Exploring an antibody interface with a SpoVT-AbrB domain protein

Our target is a SpoVT-AbrB domain-containing protein from Comamonadaceae, or possibly one domain of it: MPTVTVSSKFQVVIPQTIREQMAIEPGARFSVVRHGKAIELIPVPTLEELQAELRGIPTDIVDDPERF

Our starting binder is an antibody Fv: VH: QVQLQESGPGLVKPSQTLSLTCSFSGFSFSTGFSLVGWIRQPSGKGLEWLAHIDYSGSATYNPSLKSRLTISKDTSKNQVSLKITSVTAADTAVYFCARIRRIIYVLSSWGQGTLVTVSS VL: DIQMTQSTSSLSASVGDRVTITCRASQSIENELNWYQQKPGKAVKLLIYWANKLYSGVPSRFSGSGSGTDYTLTISSLQQEDFATYFCQQTYDDAWTFGQGTKLEIK

Computed backbone of the complex, before any changes:
């Protein structure tokens, strides 16, 4: 199972095996969701699809300034 | 406008395979933002999560039932199916399907449920 | 698996009462807890997510509180339509579990 280390700038490299399995290309966009102790990356095909999925979710939950 | 409808056999004999289908509308099942899942409730008892699946076919199962469960999807028909093998009377329950909003991990919309009775 | 315990299986109350329903997790679940309402013949409804966030369209008399292992659902002034069974659910791990339910009955 591949492992990654978070850098001093809080960056991770998605392992090559995962990039190949999911066909991830440079410039791909992901929505980031915390689930328990896990961080999930959900592909975002379009901005409109992301906005539709955020409808009815308070912006203070998804736009937490403490995360950046 | 989100709607989910369960379809099942009503009655199944012990040792057979129980097959359920969820037909849904009113949300996109073409991204990772919505999951579709199955929950059951035996008569007079609590709710038990069974499985869920995303648009890519990635599935998660209740570990206590995993060896008997298969969840699958047909994205073109907006359908998700669940099979339970080797059923017993303990599998008698109302079966619900539900949309899961993955951003906040909630079962946001549920079907009305369908009763399945396992009896000789 | 994380066990969710609702110690009260049945609760009697009158219209206008303040009602509190409790839920305890076998380990800390860091507010990844939902509350649902179930009535016979009706689709189950989501009420509260992330322990204390009111879902869209849910009446403001419902509220959630708690942290760590101990969580509560509160109905500030009970209405006739609130007589139902209430379930908590954790989503902290991949093996989602529900409490056994608390049936709220008319006194």
């Amino acid at each position: 199972m591949p492992t990654v280390t978070v850098s001093s700038k809080f960056q991770v490299v998605i392992p090559q095996t995962i990039r190949e399995q999911m066909a991830i290309e440079p410039g791909a966009r992901f929505s980031v969701v915390r689930h328990g102790k896990a961080i999930e990356l959900i592909p975002v095909p379009t901005l409109e699809e992301l906005q539709a999925e955020l409808r009815g979710i308070p912006t203070d939950i998804v736009d937490d300034p403490e995360r950046f | 406008q989100v709607q989910l409808q369960e379809s099942g056999p009503g009655l199944v004999k012990p040792s057979q395979t129980l097959s359920l289908t969820c037909s849904f509308s009113g949300f996109s099942f073409s991204t990772g933002f919505s999951l579709v899942g199955w929950i059951r409730q035996p008569s007079g008892k609590g709710l038990e999560w069974l499985a869920h699946i995303d648009y890519s076919g990635s599935a998660t199962y209740n570990p206590s039932l995993k060896s008997r469960l298969t969840i699958s999807k047909d994205t073109s028909k907006n359908q998700v199916s669940l099979k339970i093998t080797s059923v017993t009377a303990a599998d008698t329950a109302v079966y619900f399907c539900a949309r899961i909003r993955r951003i906040i991990y909630v079962l946001s919309s549920w079907g009305q449920g369908t009763l399945v009775t396992v009896s000789s | 698996d994380i066990q969710m315990t609702q110690s009260t299986s049945s609760l009697s109350a009158s219209v206008g009462d303040r009602v509190t329903i409790t839920c305890r997790a076998s380990q800390s679940i860091e507010n990844e807890l939902n509350w649902y309402q179930q009535k016979p013949g009706k689709a189950v409804k989501l009420l509260i997510y992330w322990a204390n966030k009111l879902y869209s369209g849910v009446p403001s008399r419902f509220s959630g509180s708690g942290s760590g292992t101990d969580y509560t659902l509160t109905i500030s002034s009970l209405q006739q339509e609130d007589f139902a069974t209430y379930f908590c659910q954790q989503t902290y791990d991949d093996a989602w579990t529900f409490g056994q339910g608390t049936k709220l009955e008319i006194k």

Binder residues carry H: for the heavy chain or L: for the light, and target residues have no prefix. Numbering runs sequentially along each chain, not by an antibody scheme. All the structures and binding effects here are computed, not measured.

Let's walk across the site. H:F33 lies against strand residues S31 and I42, loop residue V44, and helix residues L50 and E53. CDR-H3 forms salt bridges with E53 and E40 and gathers around I57. The light chain meets R34 through K37, where a strand runs into a loop, and also covers I61. Each variant is built on, and compared with, the best design so far, which we call the template.

Variant 1. If the binder undergoes R to A at position H:102, in CDR-H3, its complex is predicted to form less readily. The arginine pairs with E40 and rests against I42. Alanine cannot make that salt bridge, but the variant cannot be placed reliably on the target, so the cause remains uncertain. We keep the starting design.

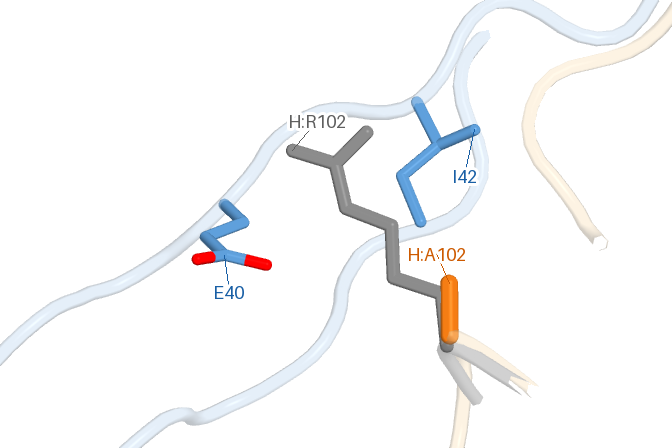
R to A at position H:102 is overlaid on the template's pose, with the old side chain gray, the new one orange, and target residues E40 and I42 blue. Only one of the repeated predictions is pictured each time, with dashes for its possible hydrogen bonds; some don't hold up in repeat predictions, and the text doesn't count them.

Variant 2. Take E to I at position L:30, E to D at L:32, Y to V at L:49 and S to L at L:56. The bottom line is improved predicted binding. In CDR-L1, L:I30 gives up a salt bridge to R34, while L:D32 trades contacts with H35 and G36 for salt bridges to both R34 and R67. Framework residue L:V49 still covers I61, and L:L56 in CDR-L2 gains P58. Elsewhere, H:R101 shifts a hydrogen bond from the R55 backbone to that of G56, and H:I104 reaches I61. A short acid between two arginines looks well suited, though we cannot credit any edit alone. All four enter the template.

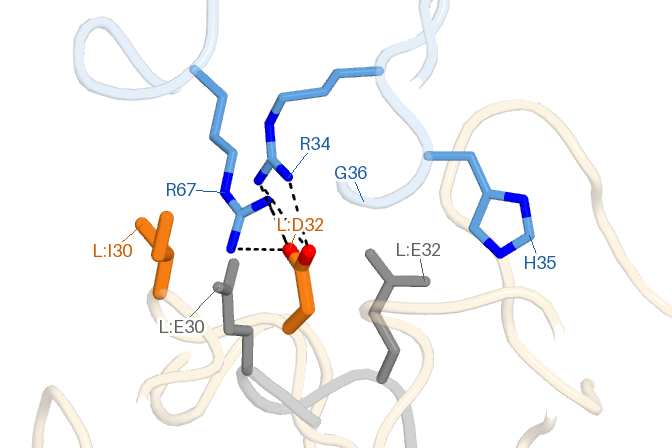
E to D at position L:32 and E to I at L:30 appear with R34, H35, G36 and R67.

Variant 3. Per the model, binding after D to S at position L:94 moves upward relative to the template. Either side chain only grazes H35 from this spot in CDR-L3, and the backbone hydrogen bond from L:T91 to H35 disappears. So the contacts don't explain the gain. We carry the serine forward.

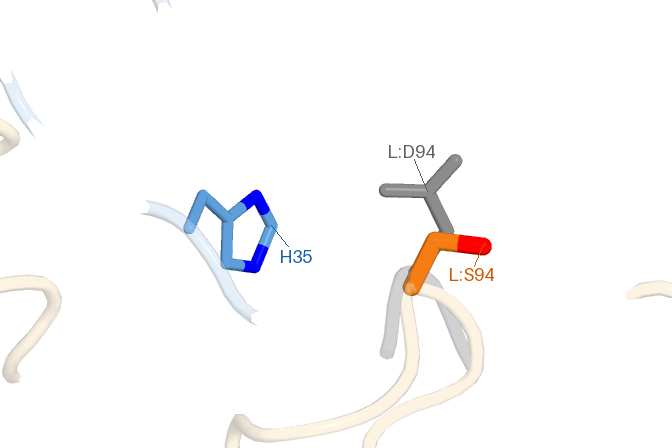
D to S at position L:94 is shown beside H35.

Variant 4. Basically, N to S at position L:52 leaves predicted binding about where it is. Neither residue at this CDR-L2 position holds a lasting contact with the target, which is presumably why exchanging two small polar side chains matters so little. The template keeps its asparagine.

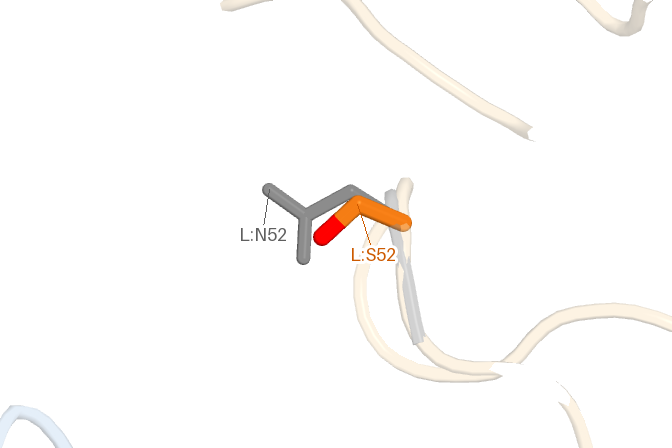
N to S at position L:52 is shown with no target residue near enough to draw.

Variant 5. The edit is T to W at position H:31, in CDR-H1, and the computed verdict is strongly destabilizing for binding. Threonine sits against P45. Tryptophan keeps that contact and spreads across E49, L50, A52 and E53. Notice that touching more of the target need not help. The big ring may be awkward to accommodate on a helix that H:F33 already covers, though the contacts show no clear cause. Threonine stays.

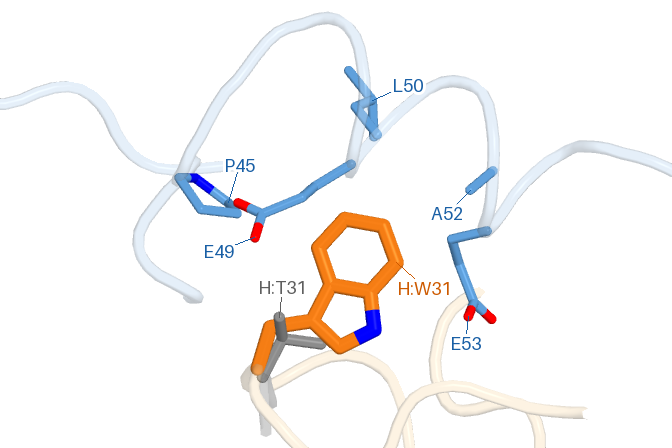
T to W at position H:31 is drawn with P45, E49, L50, A52 and E53.

Variant 6. If the binder takes S to K at position H:30, S to T at H:56 and R to A at H:102, we expect its complex to form more readily. The first two positions, in CDR-H1 and CDR-H2, make no stable target contact before or after. H:A102 loses E40 and I42 but makes a backbone hydrogen bond to H35, and H:Y105 lets go of V33 and E40. Meanwhile, K37 gains a backbone-to-backbone hydrogen bond with L:Y92 and a salt bridge with L:D93. Remember that this alanine alone lowers predicted binding in the starting design. Its effect may depend on the surrounding sequence, or its companions may outweigh it. We adopt all three.

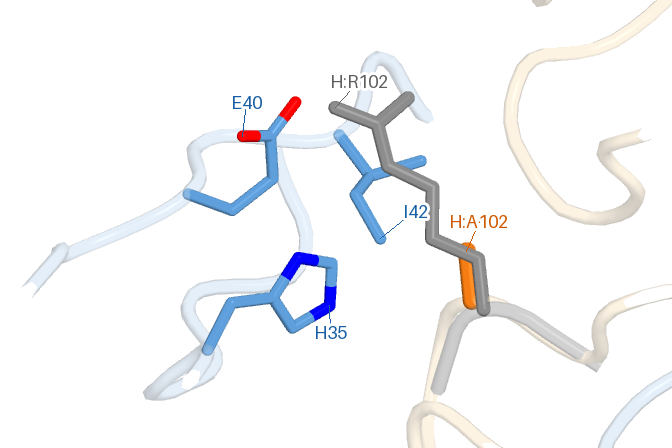
R to A at position H:102 appears with H35, E40 and I42.

Variant 7. The bottom line on Y to G at position L:55 is much poorer predicted binding. This CDR-L2 tyrosine lies against P58, a natural partner for an aromatic ring, whereas glycine hardly reaches it. The hydrogen bond and salt bridge to K37 go too. The tyrosine plausibly helps seat the binder as a whole, and we keep it.

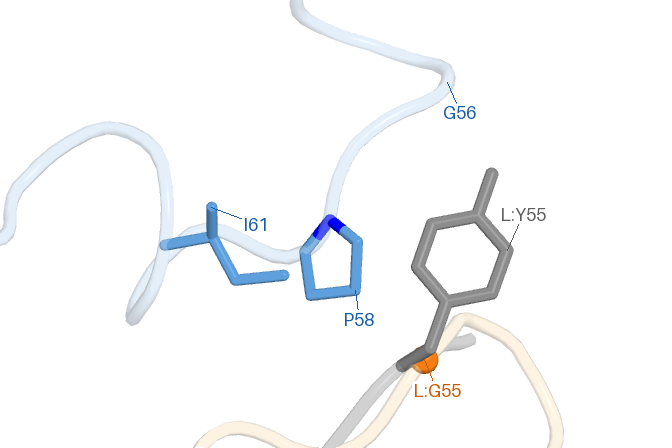
Y to G at position L:55 is shown with G56, P58 and I61.

Variant 8. Per the model, W to E at position L:50 moves binding sharply downward. The tryptophan in CDR-L2 spans I61, R67 and F68, while glutamate finds no lasting partner, even with that arginine in the neighborhood. The backbone hydrogen bond between L:N31 and R67 is also lost. This patch seems to need a broad nonpolar surface more than another charge, so tryptophan remains.

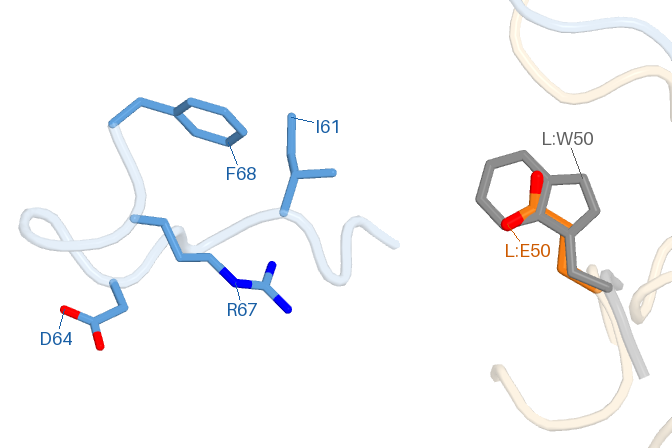
W to E at position L:50 is drawn with I61, D64, R67 and F68.

Variant 9. Basically, I to Y at position H:104 pushes modelled binding far down. Isoleucine, in CDR-H3, touches both I57 and I61. Tyrosine keeps I57 but swaps I61 for T59, and nearby H:R101 loses its E53 salt bridge and its hold on G56, bonding to the R55 backbone instead. A reasonable inference is that the larger ring unsettles the loop. We retain isoleucine.

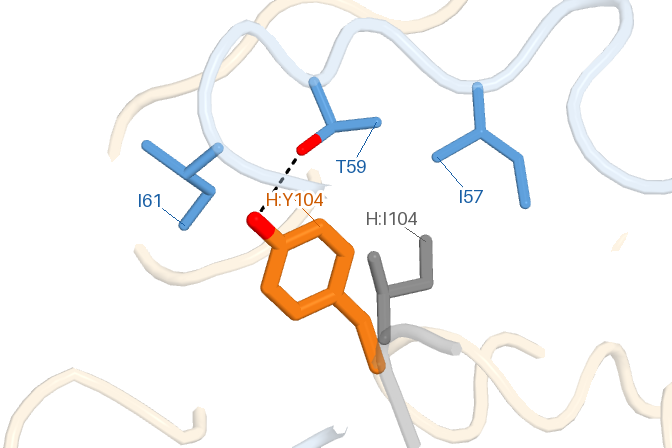
I to Y at position H:104 appears with I57, T59 and I61.

Variant 10. Here the edit is Y to F at position L:55, and the predicted verdict is strongly destabilizing for binding. Only a hydroxyl is removed, and the ring still lies against P58. The losses show up in the heavy chain, where H:R101 leaves G56 and H:I103 leaves I57. Perhaps the hydroxyl helps position CDR-H3, though no target contact demonstrates that. Tyrosine stays.

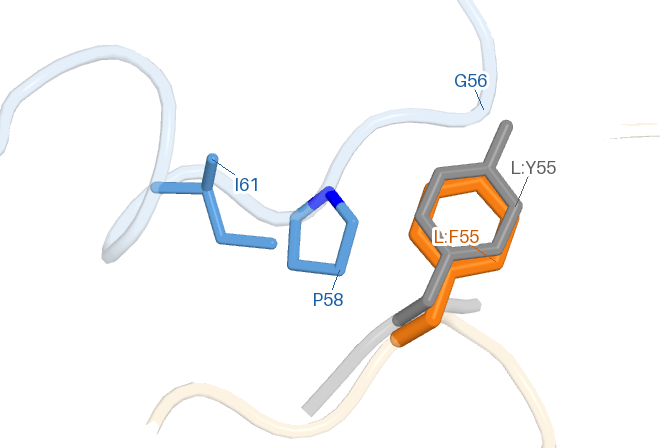
Y to F at position L:55 is shown with G56, P58 and I61.

Variant 11. If the binder undergoes R to E at position H:101, I to L at H:104 and Y to F at L:92, its complex is predicted to form far less readily. H:R101 pairs with E53, hydrogen bonds to the E53 and G56 backbones, and lies along G56 and I57. Glutamate merely brushes I57. H:L104 and L:F92 preserve their packing, although the hydrogen bond and salt bridge to K37 vanish. Reversing a charge beside acidic E53 is the likeliest culprit, but it is not tested alone. The template is unchanged.

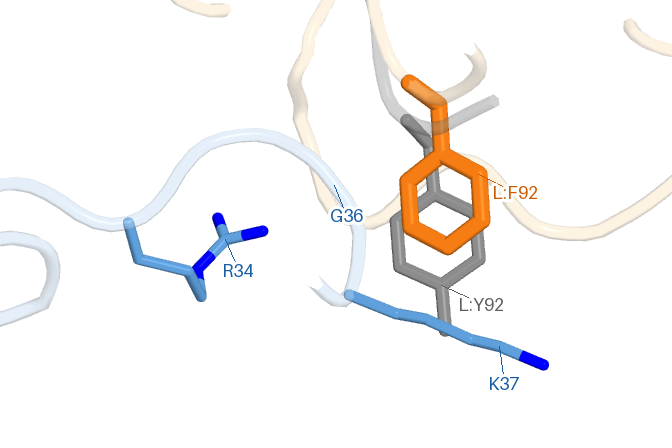
Y to F at position L:92 is drawn with R34, G36 and K37.

Variant 12. The bottom line on Y to M at position H:105 is poorer computed binding. Both side chains reach H35 from CDR-H3, but with methionine, H:I103 loses I57. A rigid aromatic ring may suit the histidine and brace the loop better than a flexible chain does. We keep the tyrosine.

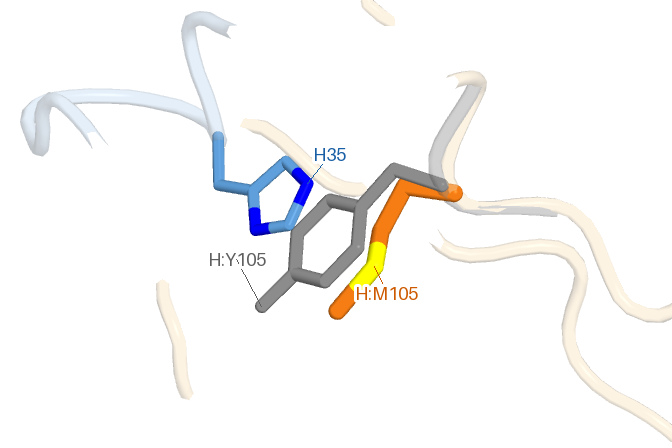
Y to M at position H:105 appears beside H35.

Variant 13. Now consider R to N at position H:99, R to I at H:101, D to P at L:32 and Y to K at L:92. Per the model, binding moves steeply downward. In the template, both arginines pair with E53, L:D32 bridges R34 and R67, and L:Y92 covers G36 and K37. The variant has no dependable pose, so its contacts are unknown. Removing so many complementary charges is a plausible cause, but we cannot divide the blame. None of these edits is kept.

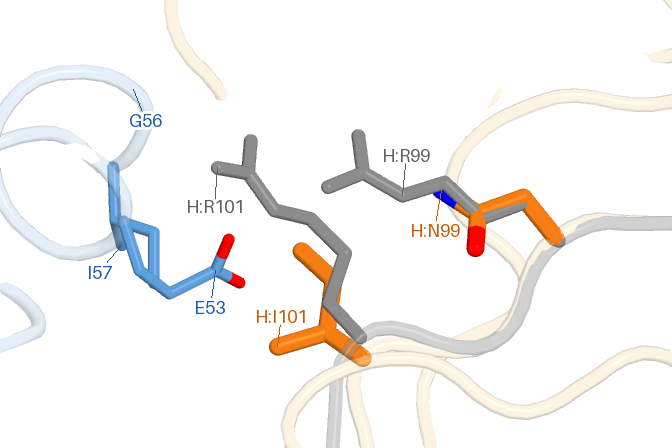
R to I at position H:101 and R to N at H:99 are overlaid on the template's pose with E53, G56 and I57.

Variant 14. Basically, T to S at position L:91 pushes predicted binding upward. This removes a methyl group in CDR-L3 while keeping the hydroxyl. Both residues only skim H35 and G36, so the contacts leave the improvement unexplained. Serine joins the template.

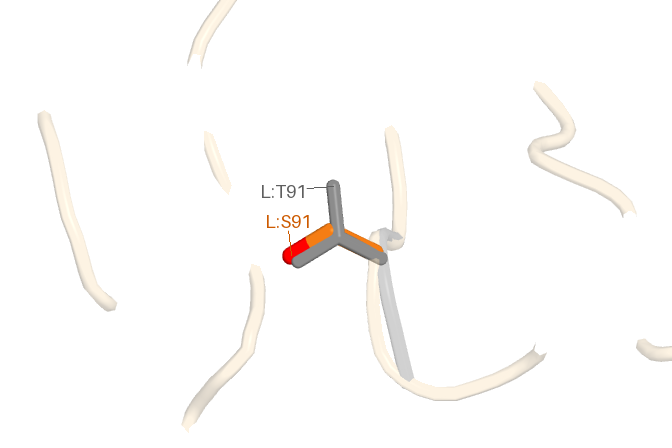
T to S at position L:91 is shown with no target residue close enough to draw.

Variant 15. The edits are I to D at position L:30, D to Y at L:32 and L to S at L:56, and the computed verdict is strongly destabilizing for binding. L:D30 takes over the salt bridges to R34 and R67, L:Y32 hydrogen bonds to both, and L:S56 still touches P58. That sounds attractive, yet L:N31 loses its backbone bond to R67 and L:D93 its salt bridge to K37. Where the acid sits may matter, as may the nonpolar leucine, but these effects are not separated. We keep the template.

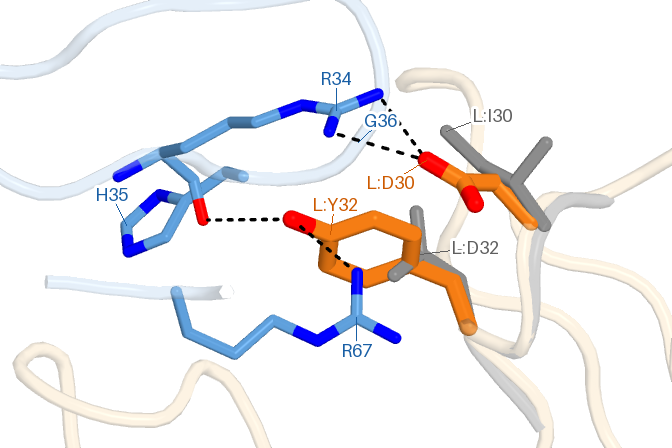
D to Y at position L:32 and I to D at L:30 appear with R34, H35, G36 and R67.

Variant 16. If the binder takes F to L at position H:33, Y to I at H:105 and Y to L at L:55, we expect its complex to form far less readily. In the template, H:F33 covers I42, V44, E49, L50 and E53, while the tyrosines meet H35 and P58. No trustworthy arrangement emerges for the variant. Aliphatic side chains may be poor substitutes for these rings, consistent with the single edits at H:105 and L:55, although H:33 is never changed alone. All three rings stay.

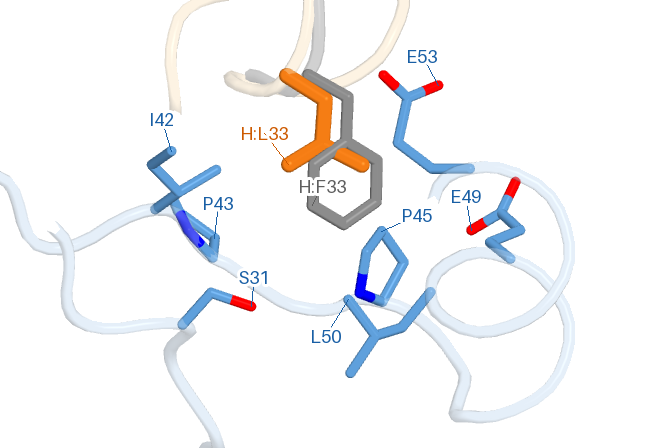
F to L at position H:33 is overlaid on the template's pose with S31, I42, P43, P45, E49, L50 and E53.

The best design overall is variant 14, which has a confidently modelled interface and far better predicted binding than the start. It accumulates the edits of variants 2, 3, 6 and 14, giving H:K30, H:T56, H:A102, L:I30, L:D32, L:V49, L:L56, L:S91 and L:S94.

Here is its sequence: VH: QVQLQESGPGLVKPSQTLSLTCSFSGFSFKTGFSLVGWIRQPSGKGLEWLAHIDYTGSATYNPSLKSRLTISKDTSKNQVSLKITSVTAADTAVYFCARIRAIIYVLSSWGQGTLVTVSS VL: DIQMTQSTSSLSASVGDRVTITCRASQSIINDLNWYQQKPGKAVKLLIVWANKLYLGVPSRFSGSGSGTDYTLTISSLQQEDFATYFCQQSYDSAWTFGQGTKLEIK

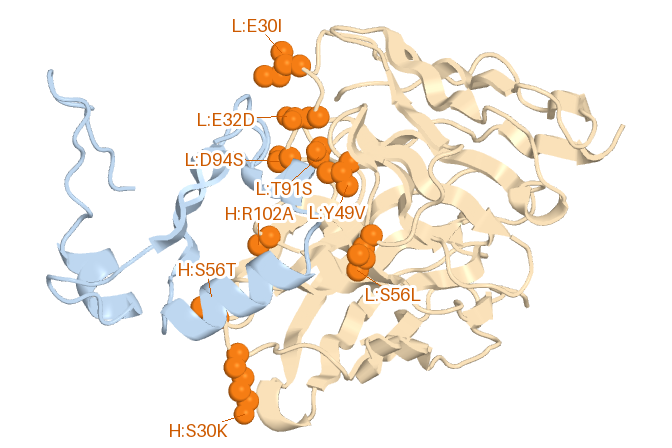
The whole final complex is shown with the target pale blue, the binder pale orange, and side chains that differ from the start as orange spheres.

So what does this target want? The predictions favor well-placed complementary charges: arginines at H:99 and H:101 for E53, aspartate at L:32 for R34 and R67, and aspartate at L:93 for K37. That advice rests on contacts and combined edits. Single edits speak more directly for tryptophan at L:50 over I61, R67 and F68, tyrosine with its hydroxyl at L:55 beside P58, isoleucine at H:104 against I57, and tyrosine at H:105 on H35. Further packing comes from H:F33 between strand and helix, L:Y92 on G36 and K37, and aliphatic side chains at H:103, L:49 and L:56. At the fringe, serine is preferred at L:91 and L:94.

The predictions disfavor bulky rings at H:31 and H:104, replacing the aromatics at L:50, L:55 and H:105, and combinations that remove the charges facing E53 or move the acid off L:32. Finally, they favor judging each edit in its full sequence context, since extra contacts do not guarantee stronger predicted binding.